How does a small protein grip a surface where hydrophobic side chains are scattered among charges and exposed loop backbone? That is the problem posed by this site on a nucleotidyltransferase family protein from Verrucomicrobiae, approached here with a 79-residue minibinder. All structures and outcomes below are computed predictions, not measurements.

Target sequence: MIPDFAQSLYDRFEREGIPLLLAGGWAVCHHGYSRYTNDIDWICSRADETRAIEFMRSLHFEIACEAMATRFHKPNHPEILPVDLIWVSPETFAKMATSPQRTGRHGDIPVIDFEALLAMKLHALKDDTERKGKDILDIRFLLGENPHAITEDRLRELCDRYAGSDAYNLVRMIP

Starting binder: QSFQELLREYLKANRKLNPAAYKIRKLKRKGGSKSEDEKKKLAEFEREYDSLLPRLKKLEEELEKMFIERIKEEKKKKQ

Folding the sequences together gives this model.
Amino acid sequence: MIPDFAQSLYDRFEREGIPLLLAGGWAVCHHGYSRYTNDIDWICSRADETRAIEFMRSLHFEIACEAMATRFHKPNHPEILPVDLIWVSPETFAKMATSPQRTGRHGDIPVIDFEALLAMKLHALKDDTERKGKDILDIRFLLGENPHAITEDRLRELCDRYAGSDAYNLVRMIP
Amino acid sequence: QSFQELLREYLKANRKLNPAAYKIRKLKRKGGSKSEDEKKKLAEFEREYDSLLPRLKKLEEELEKMFIERIKEEKKKKQ
């Protein structure tokens, strides 16, 4: 179950007309692998980047870092987890927003689909060697919880595309 | 025994940690005074969280080392 503040933040963004998609660890939980998550990740279109950052600041969040994503925190509020806005092109956002699954208290929060989640995790394996073990575990458990969601041929294709030829063996083999 | 046992412990810690973290956040959200029962529950959840989080991070490190070593071995086989 996502935190109450995350539902509230989503509701505020909806009223502002800034679309978000749930990603990261809470999306992992949604797709059947319940594991500890200590932040909340949203996908947001770069078309909305300036407006979204200004809106987060108006809600008294402060920027902790900026890179491919912008991480926010809210000082003196221990109940509010760090919030990442992950920037994607408007074209990528539109593709991800096509018929998403939904979650949240009112069934209204869109969440990235299973293949998009796998692709993001595989891409992270290529780019972030410090978290490689955690991302491999996420992929392996997601596949185990969704045994019919993807064919082996399709999984090999995603691995080759996003992470390299060795990735399939890592996510399917026991050491 | 080693990998599968570590994996089982990792999953067990994860299943306990999320609910504990959620309940801590919920009890801390409201200002004003907490009842004695609420203070007691908060302390209980904090103890569980504080004991599990370091264990989870250690298990993540141990499992990651196994994955890294496997990657190195697979690269040697391709030579």

Along the binder's first helix, Leu7, Tyr10 and Leu11 cover a patch formed by the target's Tyr33, Leu137 and Phe141, while Asn14 and Asn18 hydrogen-bond to the loop bearing target Tyr36. The second helix also meets Tyr36, then runs past target Gly133 and Ile136. This design is the first reference, meaning the best so far, from which each mutant is made.

Relative to the reference, Phe3Ile with Phe67Tyr seems to disfavor complex formation in the model. Binder position 3 still touches target Pro175. Tyr67 leaves the target's Gly133 and Leu137 and reaches Ile174, perhaps because its added hydroxyl fits poorly against that nonpolar surface. Neither replacement is kept.

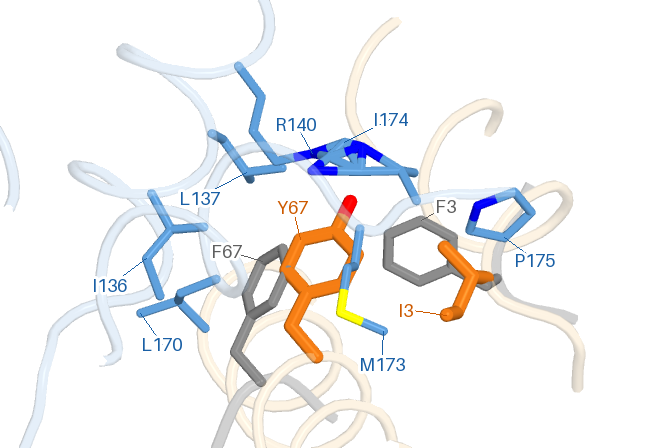
Phe67Tyr and Phe3Ile near target Ile136, Arg140 and Pro175, with old side chains gray, new ones orange and target residues blue. Each close-up shows one of several predicted models, with close polar atoms joined by dashes; the text follows the consensus of the predictions, so the two can differ.

Per the model, Ala21Val with Arg25Trp probably lowers affinity sharply. In the reference, Ala21 grazes target Tyr36 and Arg25 lies against target Glu79 and Leu81. The mutant cannot be placed reliably, so crowding and the loss of a positive charge beside Glu79 are only possible explanations. The reference stands.

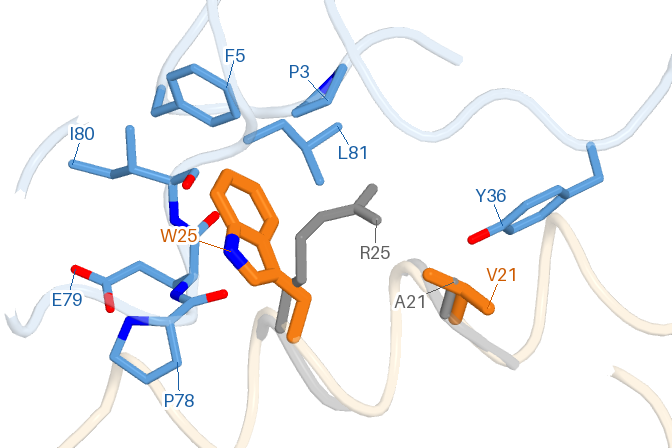
Arg25Trp and Ala21Val, overlaid on the reference pose, near target Tyr36, Glu79 and Leu81.

The binder with Arg29Ile and Leu53Ile is a far weaker predicted hit and is dropped. Isoleucine cannot reproduce Arg29's salt bridge to target Asp4, and its branch close to the backbone may fit target Tyr36 less well than Leu53 does. No dependable complex emerges to separate these ideas.

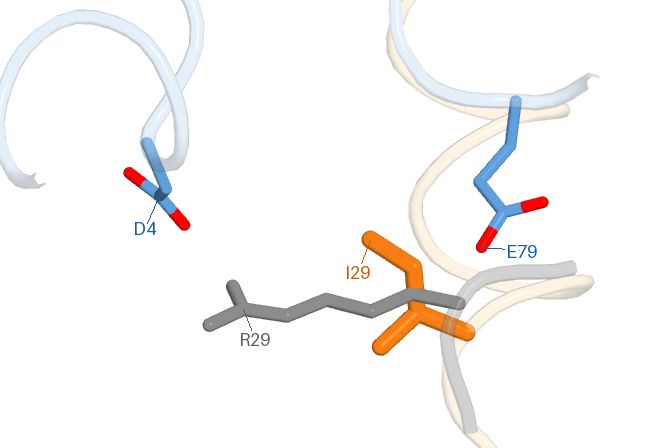
Arg29Ile beside target Asp4 and Glu79.

With Asn18Ser and Arg70Glu, the computed interface is likely much worse, and the reference stays. Asn18 hydrogen-bonds to the backbone of target Arg35 and Thr37, whereas Arg70 only brushes the target's C-terminal end. Serine may be too short to make those bonds, though the mutant's position is uncertain.

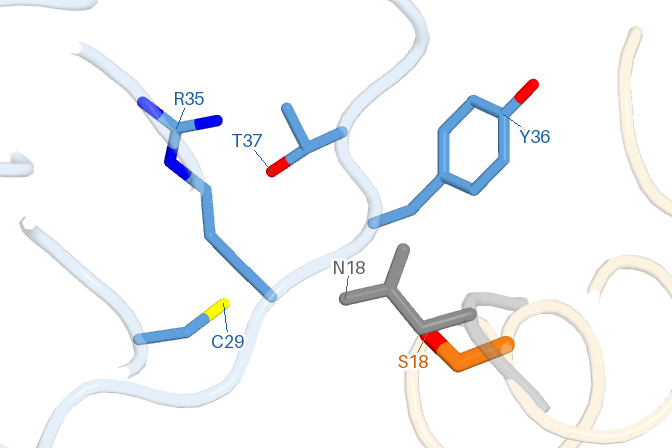
Asn18Ser beside target Arg35, Tyr36 and Thr37.

Leu63Phe with Ile68Lys is predicted to make the design bind better. Phe63 keeps leucine's contact with target Leu137, plausibly covering it more fully, while position 68 has no steady partner before or after. Elsewhere, binder Glu64 gains a hydrogen bond to target Lys132's backbone, and binder Glu74 gains one to target Asn169. This mutant becomes the reference.

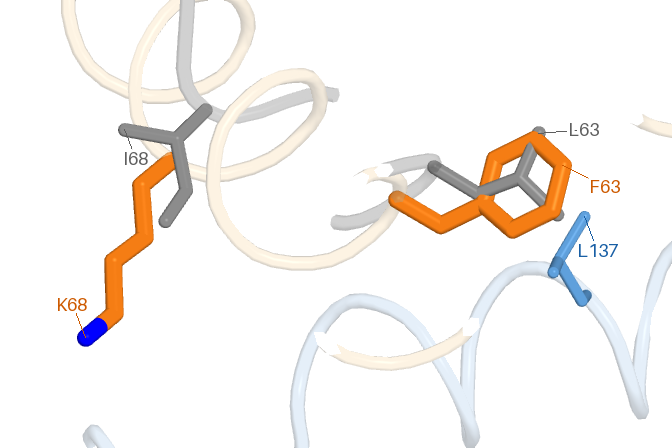
Leu63Phe and Ile68Lys with target Leu137.

Against this new reference, Leu7Arg, Leu53Ile and Glu64Leu seem to strongly disfavor the modelled complex. Arg7 still rests on target Phe141, but Leu64 gives up hydrogen bonds to the backbone of target Lys132 and Gly133. Binder positions 53 and 56 both retreat from target Tyr36, and uncovering that ring may contribute. The set is discarded.

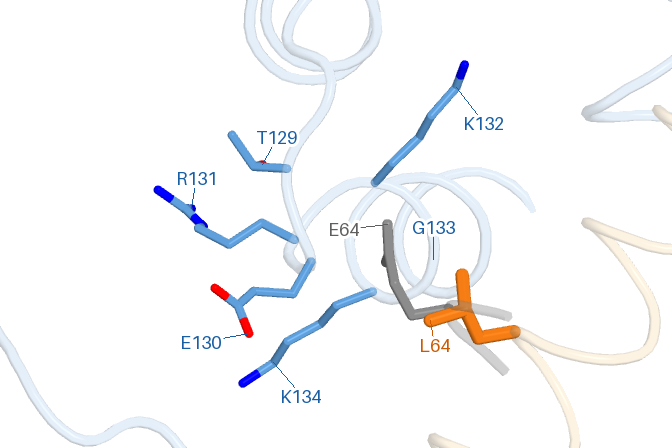
Glu64Leu beside target Lys132 and Gly133.

Leu17Tyr with Asn18Thr probably causes a large drop in predicted affinity and is not kept. Both original residues sit against target Tyr36, with Asn18 also bonding to the loop backbone. A bulky ring and the loss of the amide could spoil that fit, but there is no trustworthy structure to check.

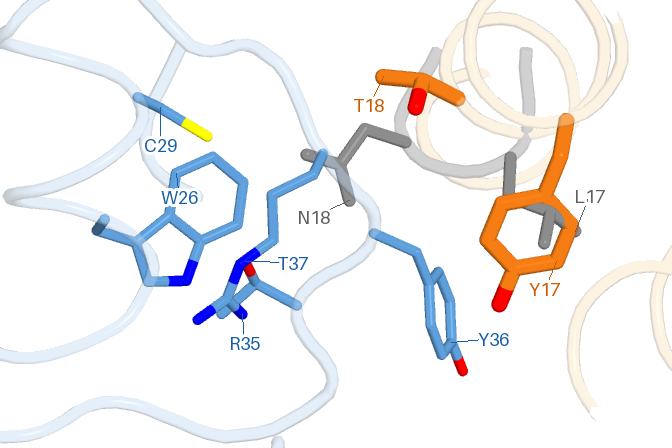
Asn18Thr and Leu17Tyr, overlaid on the reference pose, near target Arg35, Tyr36 and Thr37.

The binder with Phe67Leu and Lys78Asn is a stronger predicted hit. Position 67 trades the target's Gly133, Ile136 and Leu137 for Lys132 and Leu170, while position 78 loses only glancing contacts. Binder Phe63 now reaches target Gly133, suggesting that the smaller leucine lets its neighbor settle in. Both replacements enter the reference.

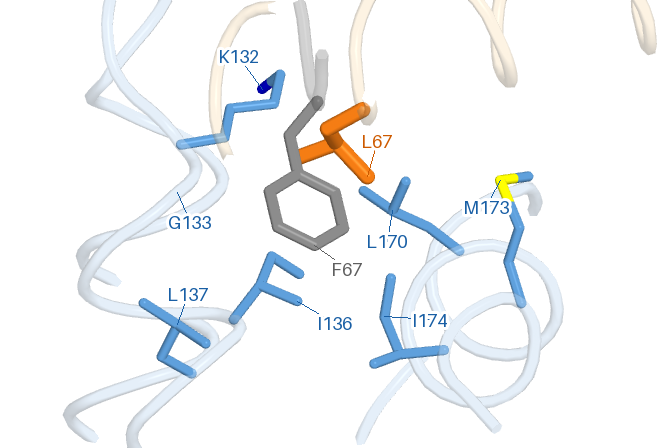
Phe67Leu among target Lys132, Gly133, Ile136 and Leu170.

For Phe3Val, Phe63Ile and Glu64Asp, the modelled interface is likely worse, so the reference holds. All three side chains shrink and lose reach. Val3 lets go of target Ile174, Ile63 retains only target Leu137 from a broad patch, and Asp64 bonds to the backbone of target Gly133 but no longer Lys132.

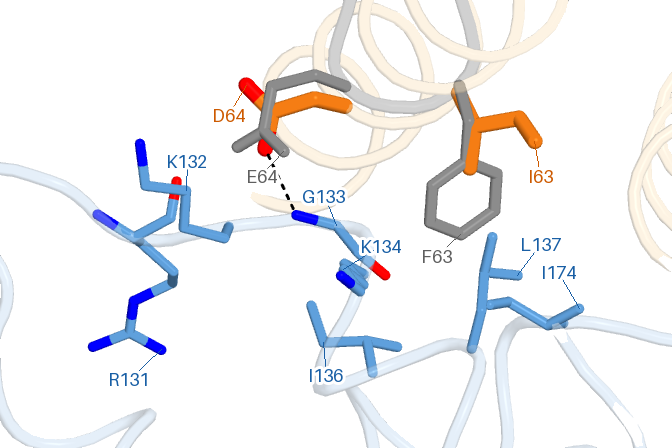
Glu64Asp and Phe63Ile near target Lys132, Gly133 and Leu137.

Leu11Lys with Asn14Gly is expected to leave binding about the same. Lys11 lies on target Tyr33 and Phe141 as leucine does, and adds a salt bridge to Glu145. Gly14 loses contact with target Arg35 but bonds to Tyr36, backbone to backbone. Gains and losses may cancel, and the reference is unchanged.

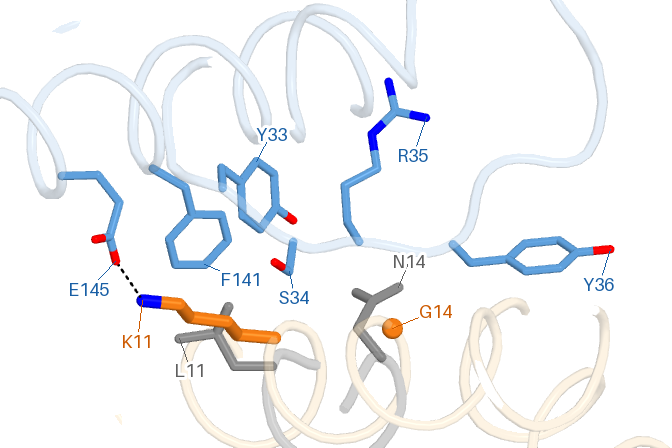
Leu11Lys and Asn14Gly near target Tyr33, Tyr36, Phe141 and Glu145.

Relative to the reference, Asn14Leu with Asn18Tyr seems to heavily disfavor complex formation in the prediction. The mutant lacks both amides that bond to the backbone of target Arg35 and Tyr36, and its larger side chains may crowd the loop. It finds no convincing binding position and is set aside.

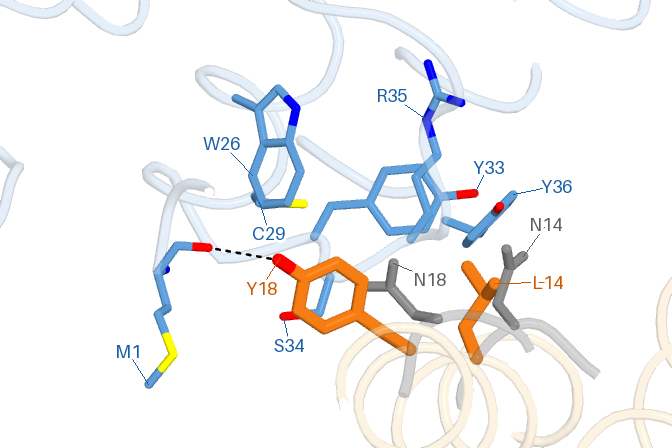
Asn18Tyr and Asn14Leu near target Tyr33, Arg35 and Tyr36.

Per the model, Leu11Lys with Leu56Arg probably lowers affinity greatly. Lys11 again pairs with target Glu145, though it now misses Tyr33, and Arg56 scarcely reaches target Tyr36, leucine's former partner. Since Lys11 is tolerated alongside Gly14, suspicion falls on the charge at position 56. Neither replacement carries forward.

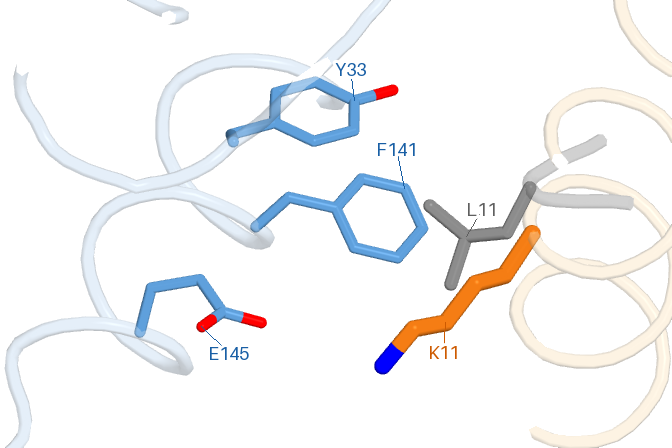
Leu11Lys with target Tyr33, Phe141 and Glu145.

The binder with Asn14Gly and Lys75Leu is a much weaker predicted hit, lacks a reliable placement and is dropped. The contacts do not explain this well: Lys75 has no steady target partner, and Gly14 is tolerated alongside Lys11. Glycine can destabilize a helix, a cost that Lys11's salt bridge might offset.

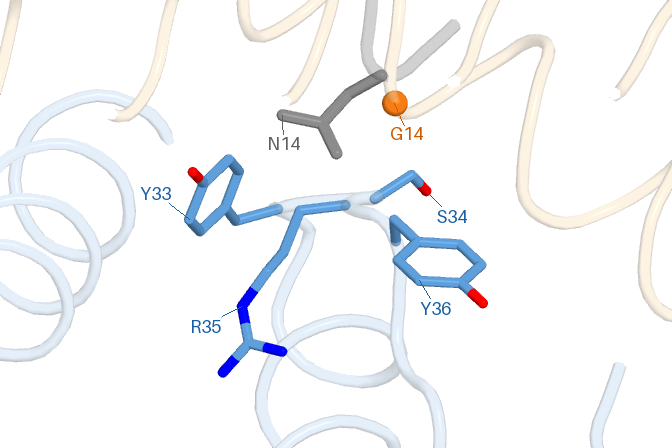
Asn14Gly beside target Arg35 and Tyr36.

With Glu60Leu and Glu64Trp, the predicted interface is likely worse. Leu60 makes fuller contact with target Lys134, and Trp64 lies over target Lys132 and Gly133 without glutamate's hydrogen bonds. Removing two negative charges beside this basic stretch may cost more than the packing returns. The reference remains.

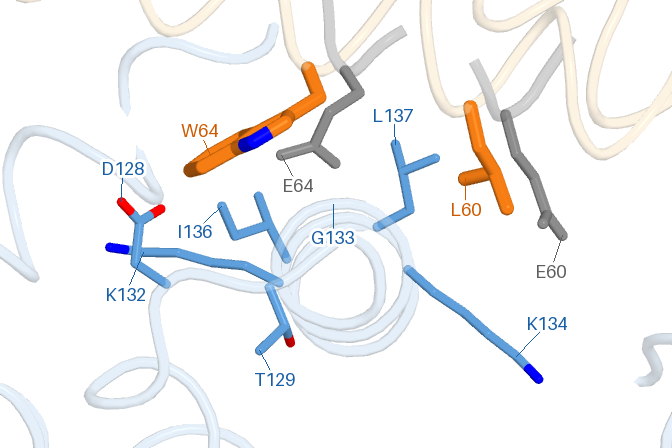
Glu64Trp and Glu60Leu near target Lys132, Gly133 and Lys134.

Glu61Arg with Glu74Pro is computed to make the design bind worse. The binder loses Glu61's salt bridge to target Arg131 and Glu74's contact with target Met173, and neither new residue finds a lasting partner. Charge repulsion and proline's tendency to break helices are both plausible causes. The pair is left behind.

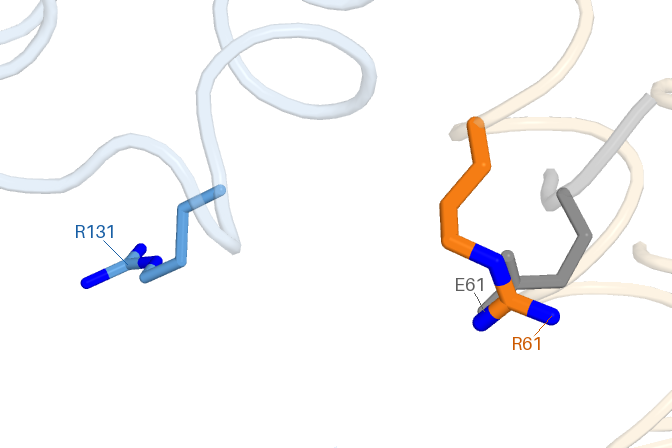
Glu61Arg with target Arg131.

Compared with the reference, Tyr49Phe, Leu67Ile and Arg70Met seem to disfavor the modelled complex and are not adopted. Phe49 and Met70 keep their packing but lose hydrogen bonds, to target Tyr36 and the backbone of target Met173 respectively. Ile67 moves from target Lys132 and Leu170 to Gly133. Any of these changes could matter.

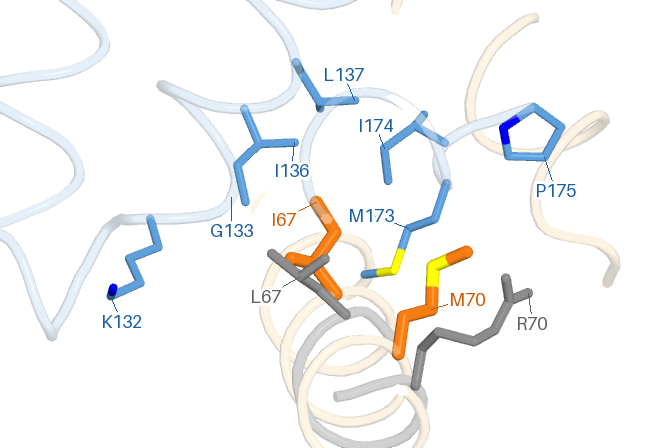
Leu67Ile and Arg70Met near target Gly133, Met173 and Ile174.

Tyr10His, Arg29Asp and Lys68Ala together probably cut predicted affinity steeply. The smaller His10 keeps target Leu137 but loses Phe141, and Ala68 cannot make lysine's bond to target Glu130's backbone. Asp29 forfeits the salt bridge to target Asp4 and may be repelled by both it and Glu79. The reference is retained.

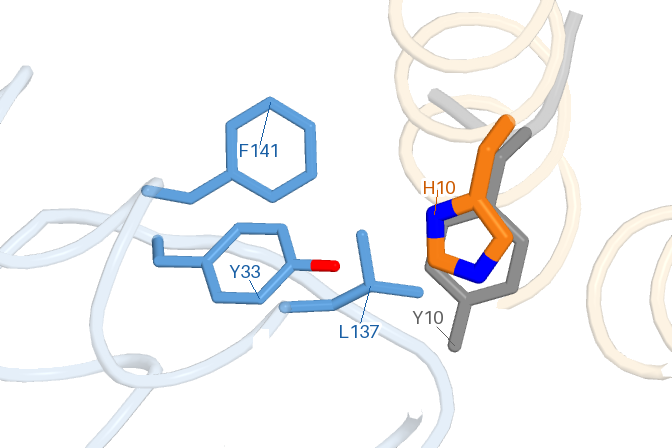
Tyr10His with target Tyr33, Leu137 and Phe141.

The binder with Phe3Leu, Leu7Met and Glu64Leu is a stronger predicted hit and becomes the reference. Leu3 largely withdraws from the target's C-terminal end, while the flexible Met7 keeps target Phe141 and adds Arg140. Leu64 rests on target Lys132 and Gly133 without hydrogen bonds, and binder Lys75 gains a salt bridge to target Asp166. Glu64Leu also appears in a much poorer mutant above, so its companions evidently matter.

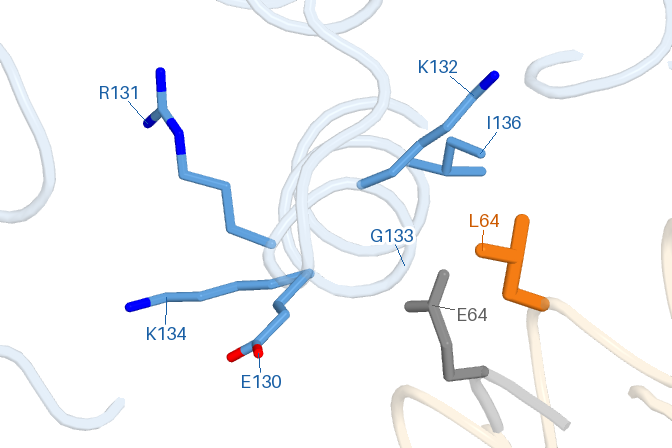
Glu64Leu near target Arg131, Lys132 and Gly133.

That mutant is the best overall, predicted to be far better than the start and modelled with a confident interface. It carries Phe3Leu, Leu7Met, Leu63Phe, Glu64Leu, Phe67Leu, Ile68Lys and Lys78Asn.

Final binder: QSLQELMREYLKANRKLNPAAYKIRKLKRKGGSKSEDEKKKLAEFEREYDSLLPRLKKLEEEFLKMLKERIKEEKKKNQ

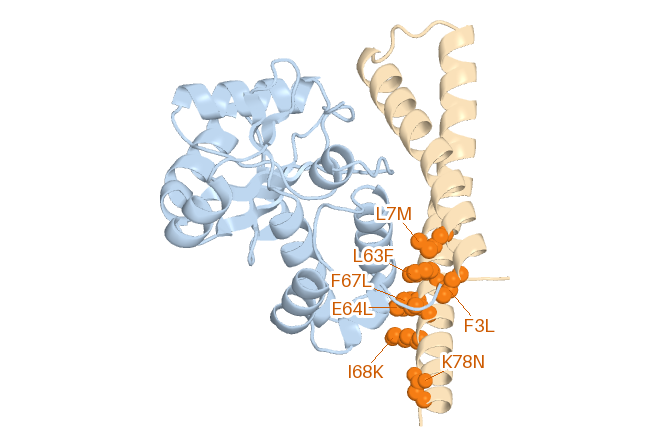
The whole final complex, with the target pale blue, the binder pale orange and side chains that differ from the start as orange spheres.

What does this target want? Every mutant combines replacements, so lessons about single positions are inferences. Above all, the predictions favor a snug enclosure for target Tyr36, built from binder Leu17, Asn18, Ala21, Tyr49 and Leu53, with Tyr49 hydrogen-bonding to it and Asn14 holding its backbone. Every mutant that replaces Asn18 or Leu53 fares far worse. Further along, the predictions favor arginine at binder positions 25 and 29, near the target's acidic Asp4 and Glu79.

Against the target's helices, the preference is for well-fitted hydrophobic side chains: binder Met7, Tyr10 and Leu11 around target Phe141, an aromatic Phe63 on target Ile136 and Leu137, and leucine at position 67. Position 64 can take glutamate or leucine, and Lys75 offers a positive partner for target Asp166. The predictions argue against added bulk or charge around target Tyr36, proline within a binder helix, and charge reversals at salt bridges. Caution also extends to valine, isoleucine and threonine at the interface, since every mutant introducing one of these beta-branched residues falls below its reference.